# Antibody Fv design against ribosome hibernation promoting factor

The target is ribosome hibernation promoting factor, a bacterial protein that helps hold ribosomes in an inactive state. Its site spans helices, strands and loops, with a hydrophobic patch among charged and polar side chains.

Target sequence: MKLHITARHFTAPEPLKAFARQEVARLEKYYDGIIEGEVILSWEKQTQVAEVLLKVYGQRLAATEKSENIRKSITLAVDKLERQVKKYKERLHKRGNGKAEREFDARRVAAM

Starting Fv: VH: QITLKESGPTLVKPTQTLTLTCTVSGFSLTGNQVHWIRQPPGKALEWLGVIYLDGDTDYNAAFMSRLTITKDNSKNQVVLTMNNMDPVDTATYYCARNDPFYNGFDYWGQGTLVTVSS VL: DIQMTQSPSSLSASVGDRVTITCKASQDIDSNLAWYQQKPGKAPKLLIYDASYRATGVPDRFSGSGYGTDFTFTISSLQPEDIATYFCQQRHGGIYTFGQGTKLEIK

The predicted pose of the binder on its target:
């Protein structure tokens, strides 16, 4: 997937960016159709916020976590998204199979 | 290379105001927090305060009535001002960077000893 | 205010010994604890972050563990260059508190 990392009002060091990429990359093992991802990091005093957004077909998935540790916030947000990605994949398989069959049948009938 | 260096007077008289300057290099003050910490001779480190990315500050409650931290982002300088110095304030004063990945003080200045005596 | 009680205050050990130092927080600080090494006349050096992770370039003999209020720092096999004062530091709720330190000496 295409992944963008944004740090609001602070300089994210390369080890932190690498950590964020590695954590988000874990999600691809559950669903390979993630189009785009965005990680938004904020560091306001002691509050460290990670917002992770994923673009999949037909919707966006999002999770936000905050703590006193940006790495923990990223991991917790990705853990929430893991559950959302698994659930999306389950729904897609059920709807996709049924919809694809109906569309295929409709195109065949029309061609006749 | 990341560095921090404290500079200022090494001898201050009781009741006087201490001003120390931390000059930083290798990172920006708009993207990093800088903290002030002191260590009385033979004693534990004491956190004094922090200046955040946006210039807001937090101070140790024990010192907040006489402590001011300011910065000039373009000069790469963070300034500690501490009023009404007393002999118990004799300590080595450090500035340190708080790294967002480590969530800890990864780079410290070498420290400057400030003696408060008559 | 969160207080950090570190023990022992001093320790004498032989090269090759396992050294253990503890910090206890007066309230739950999760894993928001760091360990530092300070040699005489020098600034502290970060060794352990988030209670248990080694900072870059820190030898494997240094380790940390703990969660909540009770934290442990270990040197698995003491080396001559490890003579220093070691201390913990907590970062919870925007307050920073240091342990009193443990002065480590070689017998």
């Amino acid at each position: 997937m295409k992944l963008h990392i944004t740090a609001r009002h602070f300089t994210a060091p390369e080890p932190l960016k690498a950590f964020a990429r590695q954590e988000v990359a874990r999600l691809e093992k559950y669903y390979d159709g993630i189009i785009e991802g965005e990680v938004i990091l904020s560091w306001e005093k002691q509050t460290q916020v990670a917002e992770v957004l994923l673009k999949v077909y037909g919707q966006r998935l999002a999770a936000t976590e905050k703590s006193e540790n940006i790495r923990k916030s990223i991991t917790l947000a990705v853990d929430k998204l893991e559950r959302q990605v698994k659930k999306y994949k389950e729904r897609l398989h059920k709807r996709g199979n049924g919809k694809a069959e109906r569309e295929f049948d409709a195109r065949r009938v029309a061609a006749m | 290379q990341i560095t921090l260096k404290e500079s200022g007077p090494t001898l201050v008289k009781p009741t006087q105001t201490l001003t120390l300057t931390c000059t930083v290099s290798g990172f920006s003050l708009t993207g990093n927090q800088v903290h002030w910490i002191r260590q009385p001779p033979g004693k534990a480190l004491e956190w004094l305060g922090v200046i955040y990315l946006d210039g807001d500050t937090d101070y140790n409650a024990a010192f907040m009535s006489r402590l001011t931290i300011t910065k000039d982002n373009s000069k790469n300088q963070v300034v500690l001002t501490m009023n009404n110095m007393d002999p118990v304030d004799t300590a080595t004063y450090y500035c340190a960077r708080n790294d967002p990945f480590y969530n800890g003080f990864d780079y410290w200045g070498q420290g400057t000893l400030v003696t408060v005596s008559s | 205010d969160i207080q950090m009680t570190q023990s022992p205050s001093s320790l004498s050990a032989s090269v090759g010994d396992r050294v253990t130092i503890t910090c206890k927080a007066s309230q739950d600080i999760d894993s928001n604890l760091a360990w530092y090494q300070q040699k005489p006349g020098k600034a502290p050096k970060l060794l352990i972050y988030d209670a248990s992770y080694r900072a870059t370039g820190v030898p494997d003999r240094f380790s940390g563990s703990g969660y909540g209020t009770d934290f442990t720092f270990t040197i698995s096999s003491l080396q001559p260059e490890d003579i220093a004062t070691y201390f913990c530091q907590q970062r919870h709720g925007g307050i920073y508190t240091f342990g009193q330190g443990t002065k480590l000496e070689i017998k």

All structures are computed, and every effect on binding is a model's judgment of the interface, not a measurement. Numbering is sequential along each chain. Binder residues are marked VH or VL, and unmarked residues belong to the target. Each variant is compared with its parent, the best design so far.

1. VH Q33S/P100Y and VL R91L alter the starting design. VH Gln33 lies against Trp43 and hydrogen-bonds to the Lys45 backbone, VH Pro100 nestles among Phe10, Pro13 and Trp43, and VL Arg91 hydrogen-bonds to Gln46. The variant comes out far behind in the prediction. The model cannot place it reliably; tyrosine may crowd the proline's niche, though the other substitutions could matter as much.

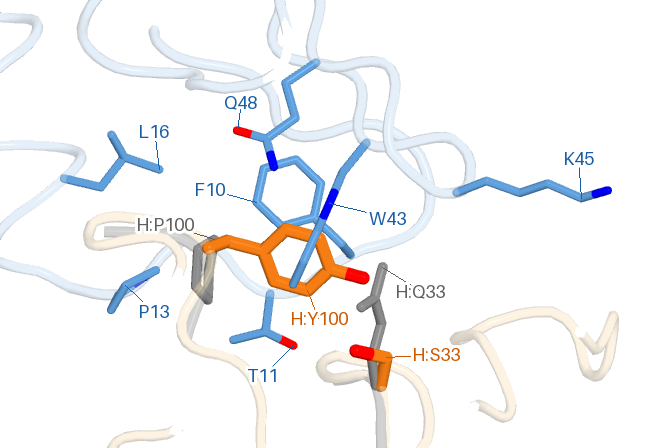
VH P100Y/Q33S on the parent's pose near Phe10, Pro13, Trp43 and Lys45, with old side chains gray, new ones orange and target residues blue. Here and below, any dashes link polar atoms that lie close in one sampled model; a bond that most other predictions lack is treated as absent in the text.

2. VH D56W/N98F and VL D50Q replace the aspartates paired with Lys45 and Arg71, plus an asparagine resting on Trp43. VL Asp50 also hydrogen-bonds to Asn69. Binding is predicted to be much weaker. No dependable pose emerges, plausibly because both basic residues lose an acidic partner.

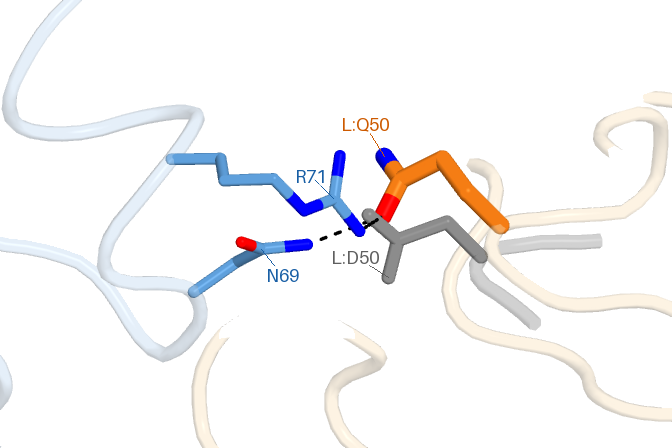
VL D50Q beside Asn69 and Arg71.

3. VL H92N/G94T changes CDR-L3, where VL His92 grazes Glu68 and VL Gly94 grazes Gln46 and Glu68. The pair is predicted to be neutral, and the parent stays. VL Asn92 remains peripheral, while VL Thr94 meets Gln46 with no evident benefit.

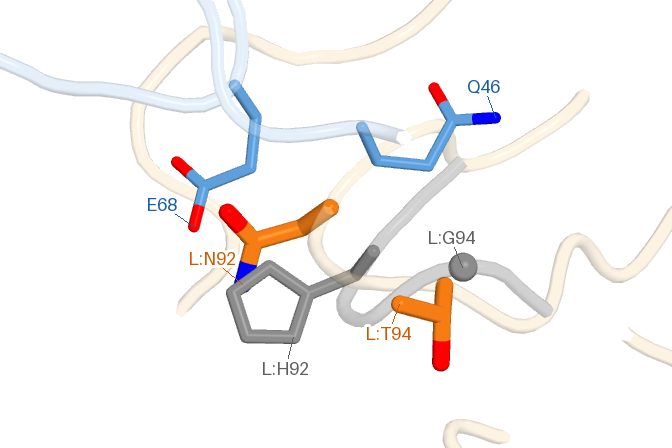
VL H92N/G94T near Gln46 and Glu68.

4. VH G31E/L53Y replaces a glycine whose backbone hydrogen-bonds to that of Thr11, and a leucine lying on Phe10. The prediction is about level, so neither is kept. VH Glu31 bonds to the Phe10 backbone instead, and VH Tyr53 contacts His9 and hydrogen-bonds to Glu44. VH Pro100 loses Pro13, so gains and losses may cancel.

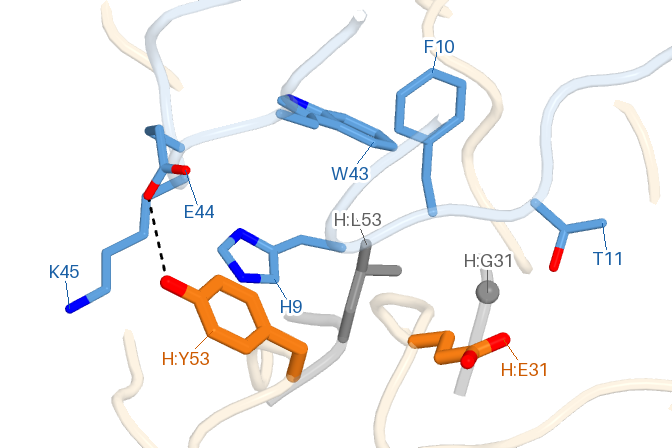
VH G31E/L53Y with His9, Phe10, Thr11 and Glu44.

5. VH G31I/F101V changes the same glycine and the CDR-H3 phenylalanine that sits against Pro15, Leu16 and Arg71. By the model, binding is about as likely as before, and the parent stands. The pose shifts: VH Ile31 only brushes the target, while VH Val101 reaches Phe10, Trp43 and Ile70. This alternative hydrophobic seat may compensate for the missing ring.

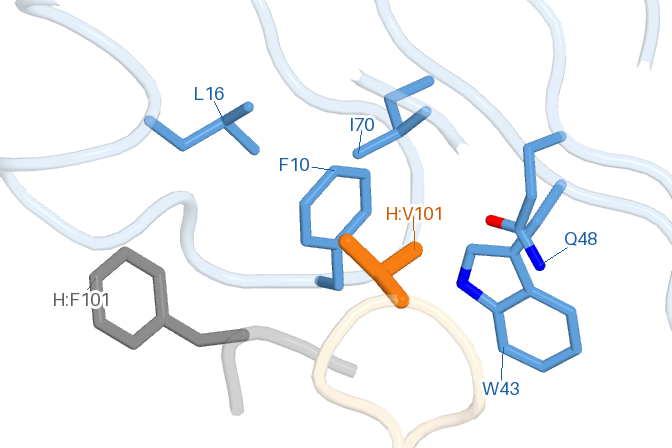
VH F101V near Phe10, Trp43 and Ile70, with the parent laid onto the new pose.

6. VH L53Y and VL H92N replace the leucine on Phe10 and the histidine skimming Glu68. This variant comes out ahead in the prediction and becomes the parent. VH Tyr53 rests on His9, VH Asp58 gains a hydrogen bond to Gln46, and VL Asn92 stays marginal. An aromatic neighbor may suit His9, but both substitutions also appeared in neutral variants, so neither earns sole credit.

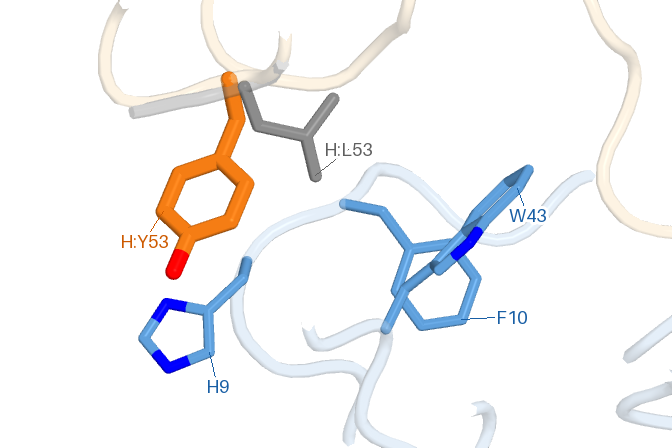
VH L53Y beside His9, Phe10 and Trp43.

7. VH N32L and VL Y49E/G94Y replace an asparagine grazing Thr11, a framework tyrosine against Arg71, and the glycine near Gln46 and Glu68. Together they are predicted to be strongly deleterious. VH Leu32 reaches Trp43, VL Glu49 pairs with Arg71, and VL Tyr94 meets Gln46. However, VH Asn98 leaves Trp43, and VH Asp58 and VL Arg91 lose hydrogen bonds, suggesting that the new contacts displace more useful ones.

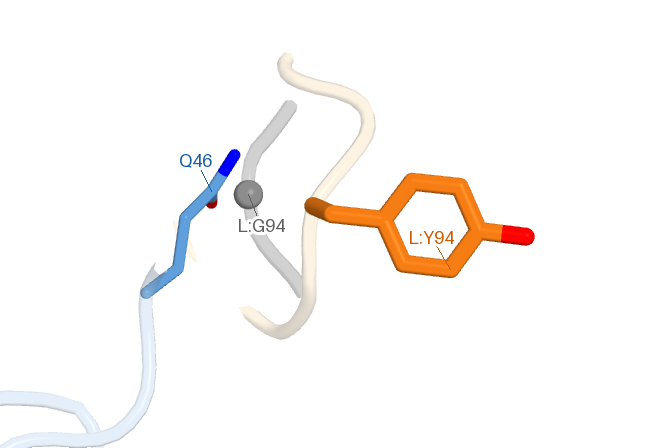
VL G94Y next to Gln46.

8. VH Y53D/N103E and VL G94E put acids in place of the tyrosine on His9, an asparagine hydrogen-bonded to Gln48 and the Glu68 backbone, and the glycine near Glu68. The model finds the variant far less likely to bind. Its placement is uncertain, but repulsion from Glu44 and Glu68 is a reasonable explanation.

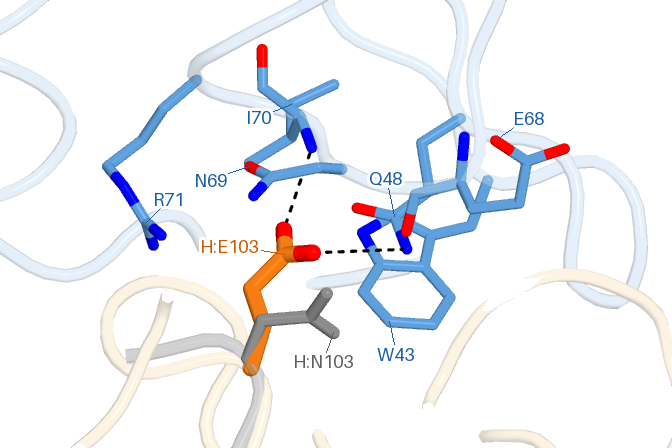
VH N103E among Trp43, Gln48, Glu68 and Asn69.

9. VH G31K/F101Y alters the glycine bonded to Thr11 and the phenylalanine, which in this parent touches Phe19 as well as Pro15, Leu16 and Arg71. Predicted binding weakens sharply. VH Lys31 lacks the Thr11 bond, and VH Tyr101 loses both Phe19 and its backbone hydrogen bond to Arg71. The hydroxyl may fit poorly in this nonpolar pocket, although the lysine could share the blame.

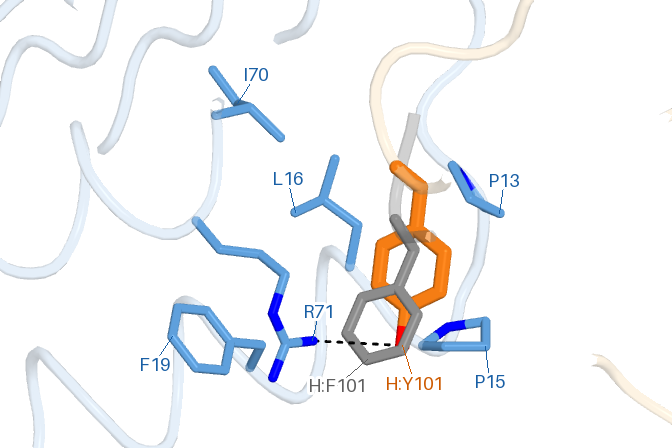
VH F101Y with Pro15, Leu16, Phe19 and Arg71.

10. VH F101E and VL G93Y replace that same pocket phenylalanine and a glycine whose backbone hydrogen-bonds to Glu68. The variant falls far behind in the prediction. VH Glu101 forms a salt bridge with Arg71 but gives up Pro15 and Phe19, while VL Tyr93 keeps the backbone bond and leans on Glu68. The ion pair probably cannot repay the cost of a charge in hydrophobic surroundings.

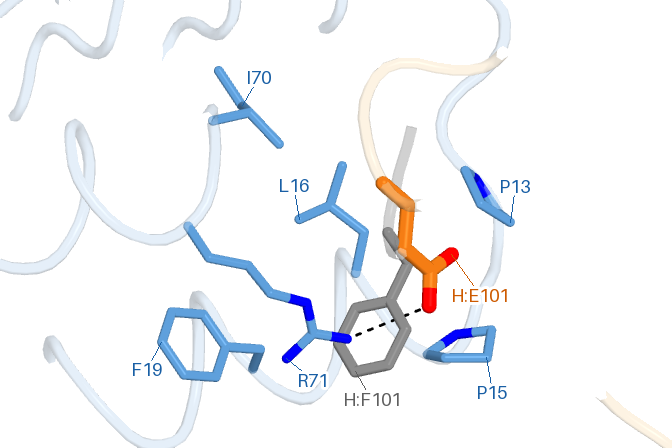
VH F101E with Pro13, Leu16, Phe19 and Arg71.

11. VH T57A and VL G93N change a CDR-H2 threonine with no lasting target contact and the glycine bonded to Glu68. The variant is predicted to bind more tightly, and both substitutions carry forward. VH Ala57 likewise makes no lasting contact and VL Asn93 keeps the same backbone bond, so the contacts do not explain the gain.

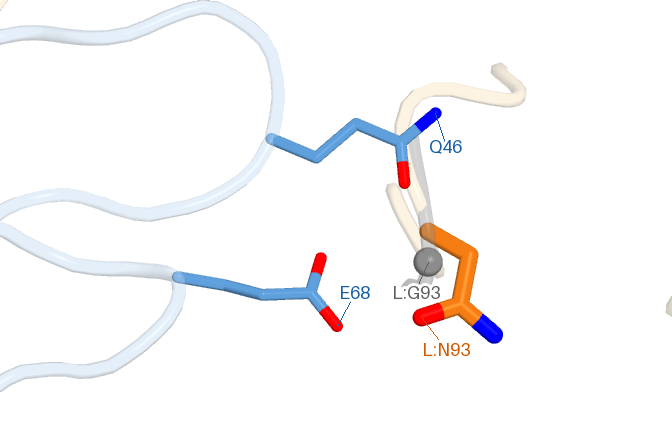
VL G93N near Gln46 and Glu68.

12. VH S28L/N103Y replaces a serine brushing Thr11 and the asparagine bonded to the Glu68 backbone. The pair is predicted to be deleterious. VH Leu28 has no stable contact, whereas VH Tyr103 presses against Trp43, Gln48, Glu68, Asn69 and Ile70 and hydrogen-bonds to Gln48. That broader contact may not make up for the lost bond to Glu68.

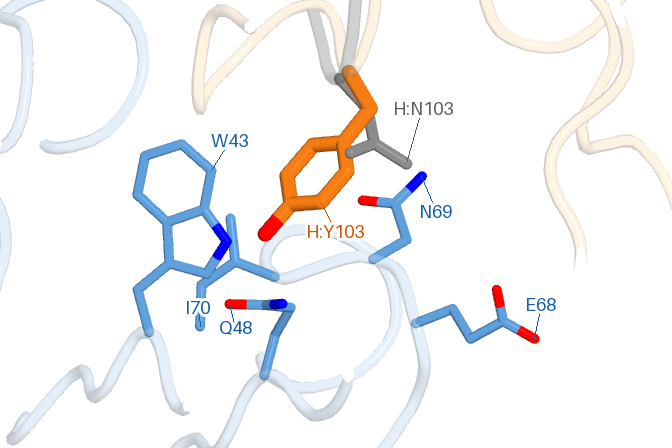
VH N103Y among Trp43, Gln48, Glu68, Asn69 and Ile70.

13. VH G31E and VL G94T add side chains to the glycine bonded to Thr11 and the one skirting Gln46 and Glu68. The model rates binding as less likely. VH Glu31 lies on Phe10 and hydrogen-bonds to Thr11, and VL Thr94 meets Gln46. The cost may lie at Glu68, which loses hydrogen bonds with VH Asn103, VL Arg91 and VL Asn93 and ends up near the like charge of VL Asp30.

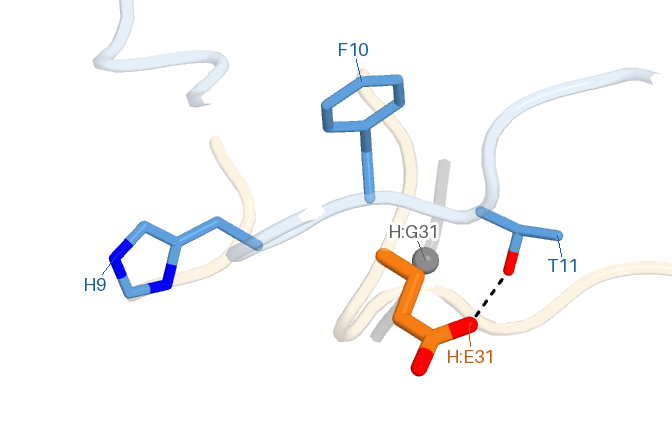
VH G31E beside His9, Phe10 and Thr11.

14. VH G31E/N32S/N98I changes the glycine bonded to Thr11, its neighbor grazing Thr11, and the asparagine on Trp43. The set is predicted to be beneficial and gives the new parent. VH Glu31 again engages Phe10 and Thr11, VH Ser32 pairs backbone to backbone with His9, VH Ile98 lies on Trp43, and VH Tyr53 gains a hydrogen bond to Glu44. Closer loop pairing and a nonpolar partner for tryptophan may both help. VH G31E also appeared in neutral and deleterious combinations, so any benefit seems to depend on context.

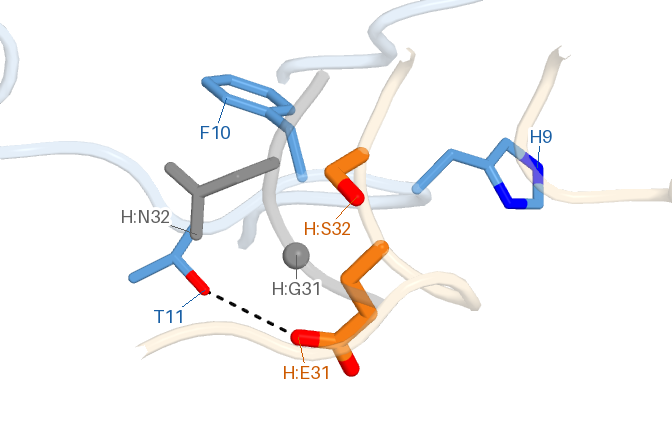
VH G31E/N32S along His9, Phe10 and Thr11.

15. VH Y52V/Y102F replaces one tyrosine lying against Lys45 and another just reaching Arg71. The variant is predicted to bind far more weakly. Both positions keep those contacts, but VH Gln33 and VH Asp54 lose their bonds to Lys45, and VH Tyr53 loses its bond to Glu44. The ring of VH Tyr52 may brace this network, though its effect is not isolated.

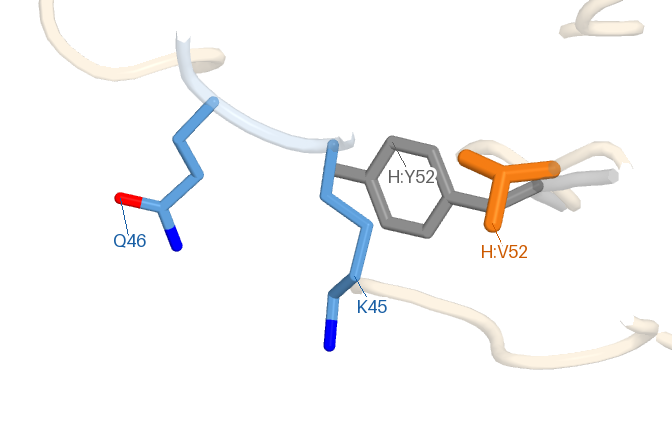
VH Y52V beside Lys45 and Gln46.

16. VH Y53D/D99F changes the tyrosine engaging His9 and Glu44 and an aspartate with no persistent target contact. The prediction puts the variant far behind its parent. In a shifted pose, VH Asp53 only grazes Trp43, VH Phe99 meets Pro13, and VH Glu31 loses Phe10 and Thr11. As in variant 8, a short acid near Glu44 may be a poor replacement for the ring.

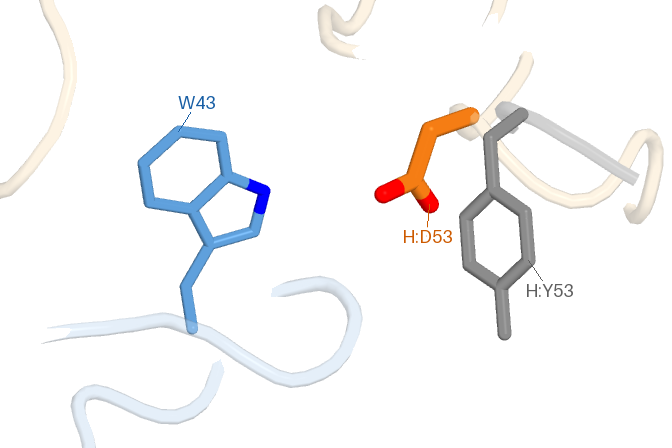
VH Y53D near Trp43, with the parent laid onto the new pose.

The best design is variant 14, which carries VH G31E/N32S/L53Y/T57A/N98I and VL H92N/G93N. It comes out far ahead of the start in the prediction, with a confidently modelled interface.

Final Fv: VH: QITLKESGPTLVKPTQTLTLTCTVSGFSLTESQVHWIRQPPGKALEWLGVIYYDGDADYNAAFMSRLTITKDNSKNQVVLTMNNMDPVDTATYYCARIDPFYNGFDYWGQGTLVTVSS VL: DIQMTQSPSSLSASVGDRVTITCKASQDIDSNLAWYQQKPGKAPKLLIYDASYRATGVPDRFSGSGYGTDFTFTISSLQPEDIATYFCQQRNNGIYTFGQGTKLEIK

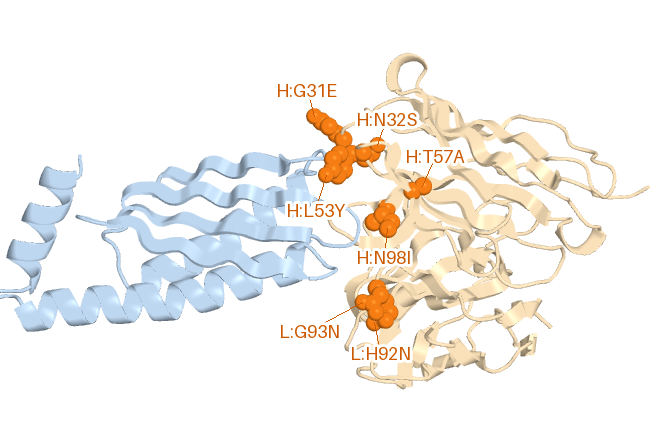
The final complex, with the target pale blue, the binder pale orange and side chains that differ from the start as orange spheres.

The predictions favor a nonpolar CDR-H3 core: VH Ile98 on Trp43, compact VH Pro100 among Phe10, Pro13 and Trp43, and VH Phe101 against Pro15, Leu16 and Arg71. Valine is tolerated at VH 101 in a shifted pose, whereas variants with tyrosine or glutamate there fare much worse. Beside this core, the favored design hydrogen-bonds to Thr11 and His9 through VH Glu31 and VH Ser32, and sets VH Tyr52 on Lys45 and VH Tyr53 on His9.

Around the edge, the model prefers complementary charges: VH Asp54 and VH Asp56 for Lys45, VL Asp50 for Arg71, VL Asp30 for Lys72, and VL Arg91 for Glu68. It also favors hydrogen bonds to Glu68 from the small, polar VH Asn103 and the CDR-L3 backbone. It disfavors variants that remove those salt bridges, shrink the CDR-H2 tyrosines, bring acids toward Glu44 or Glu68, or trade established hydrogen bonds for bulk. Because every variant combines substitutions, these preferences at single positions remain inferences.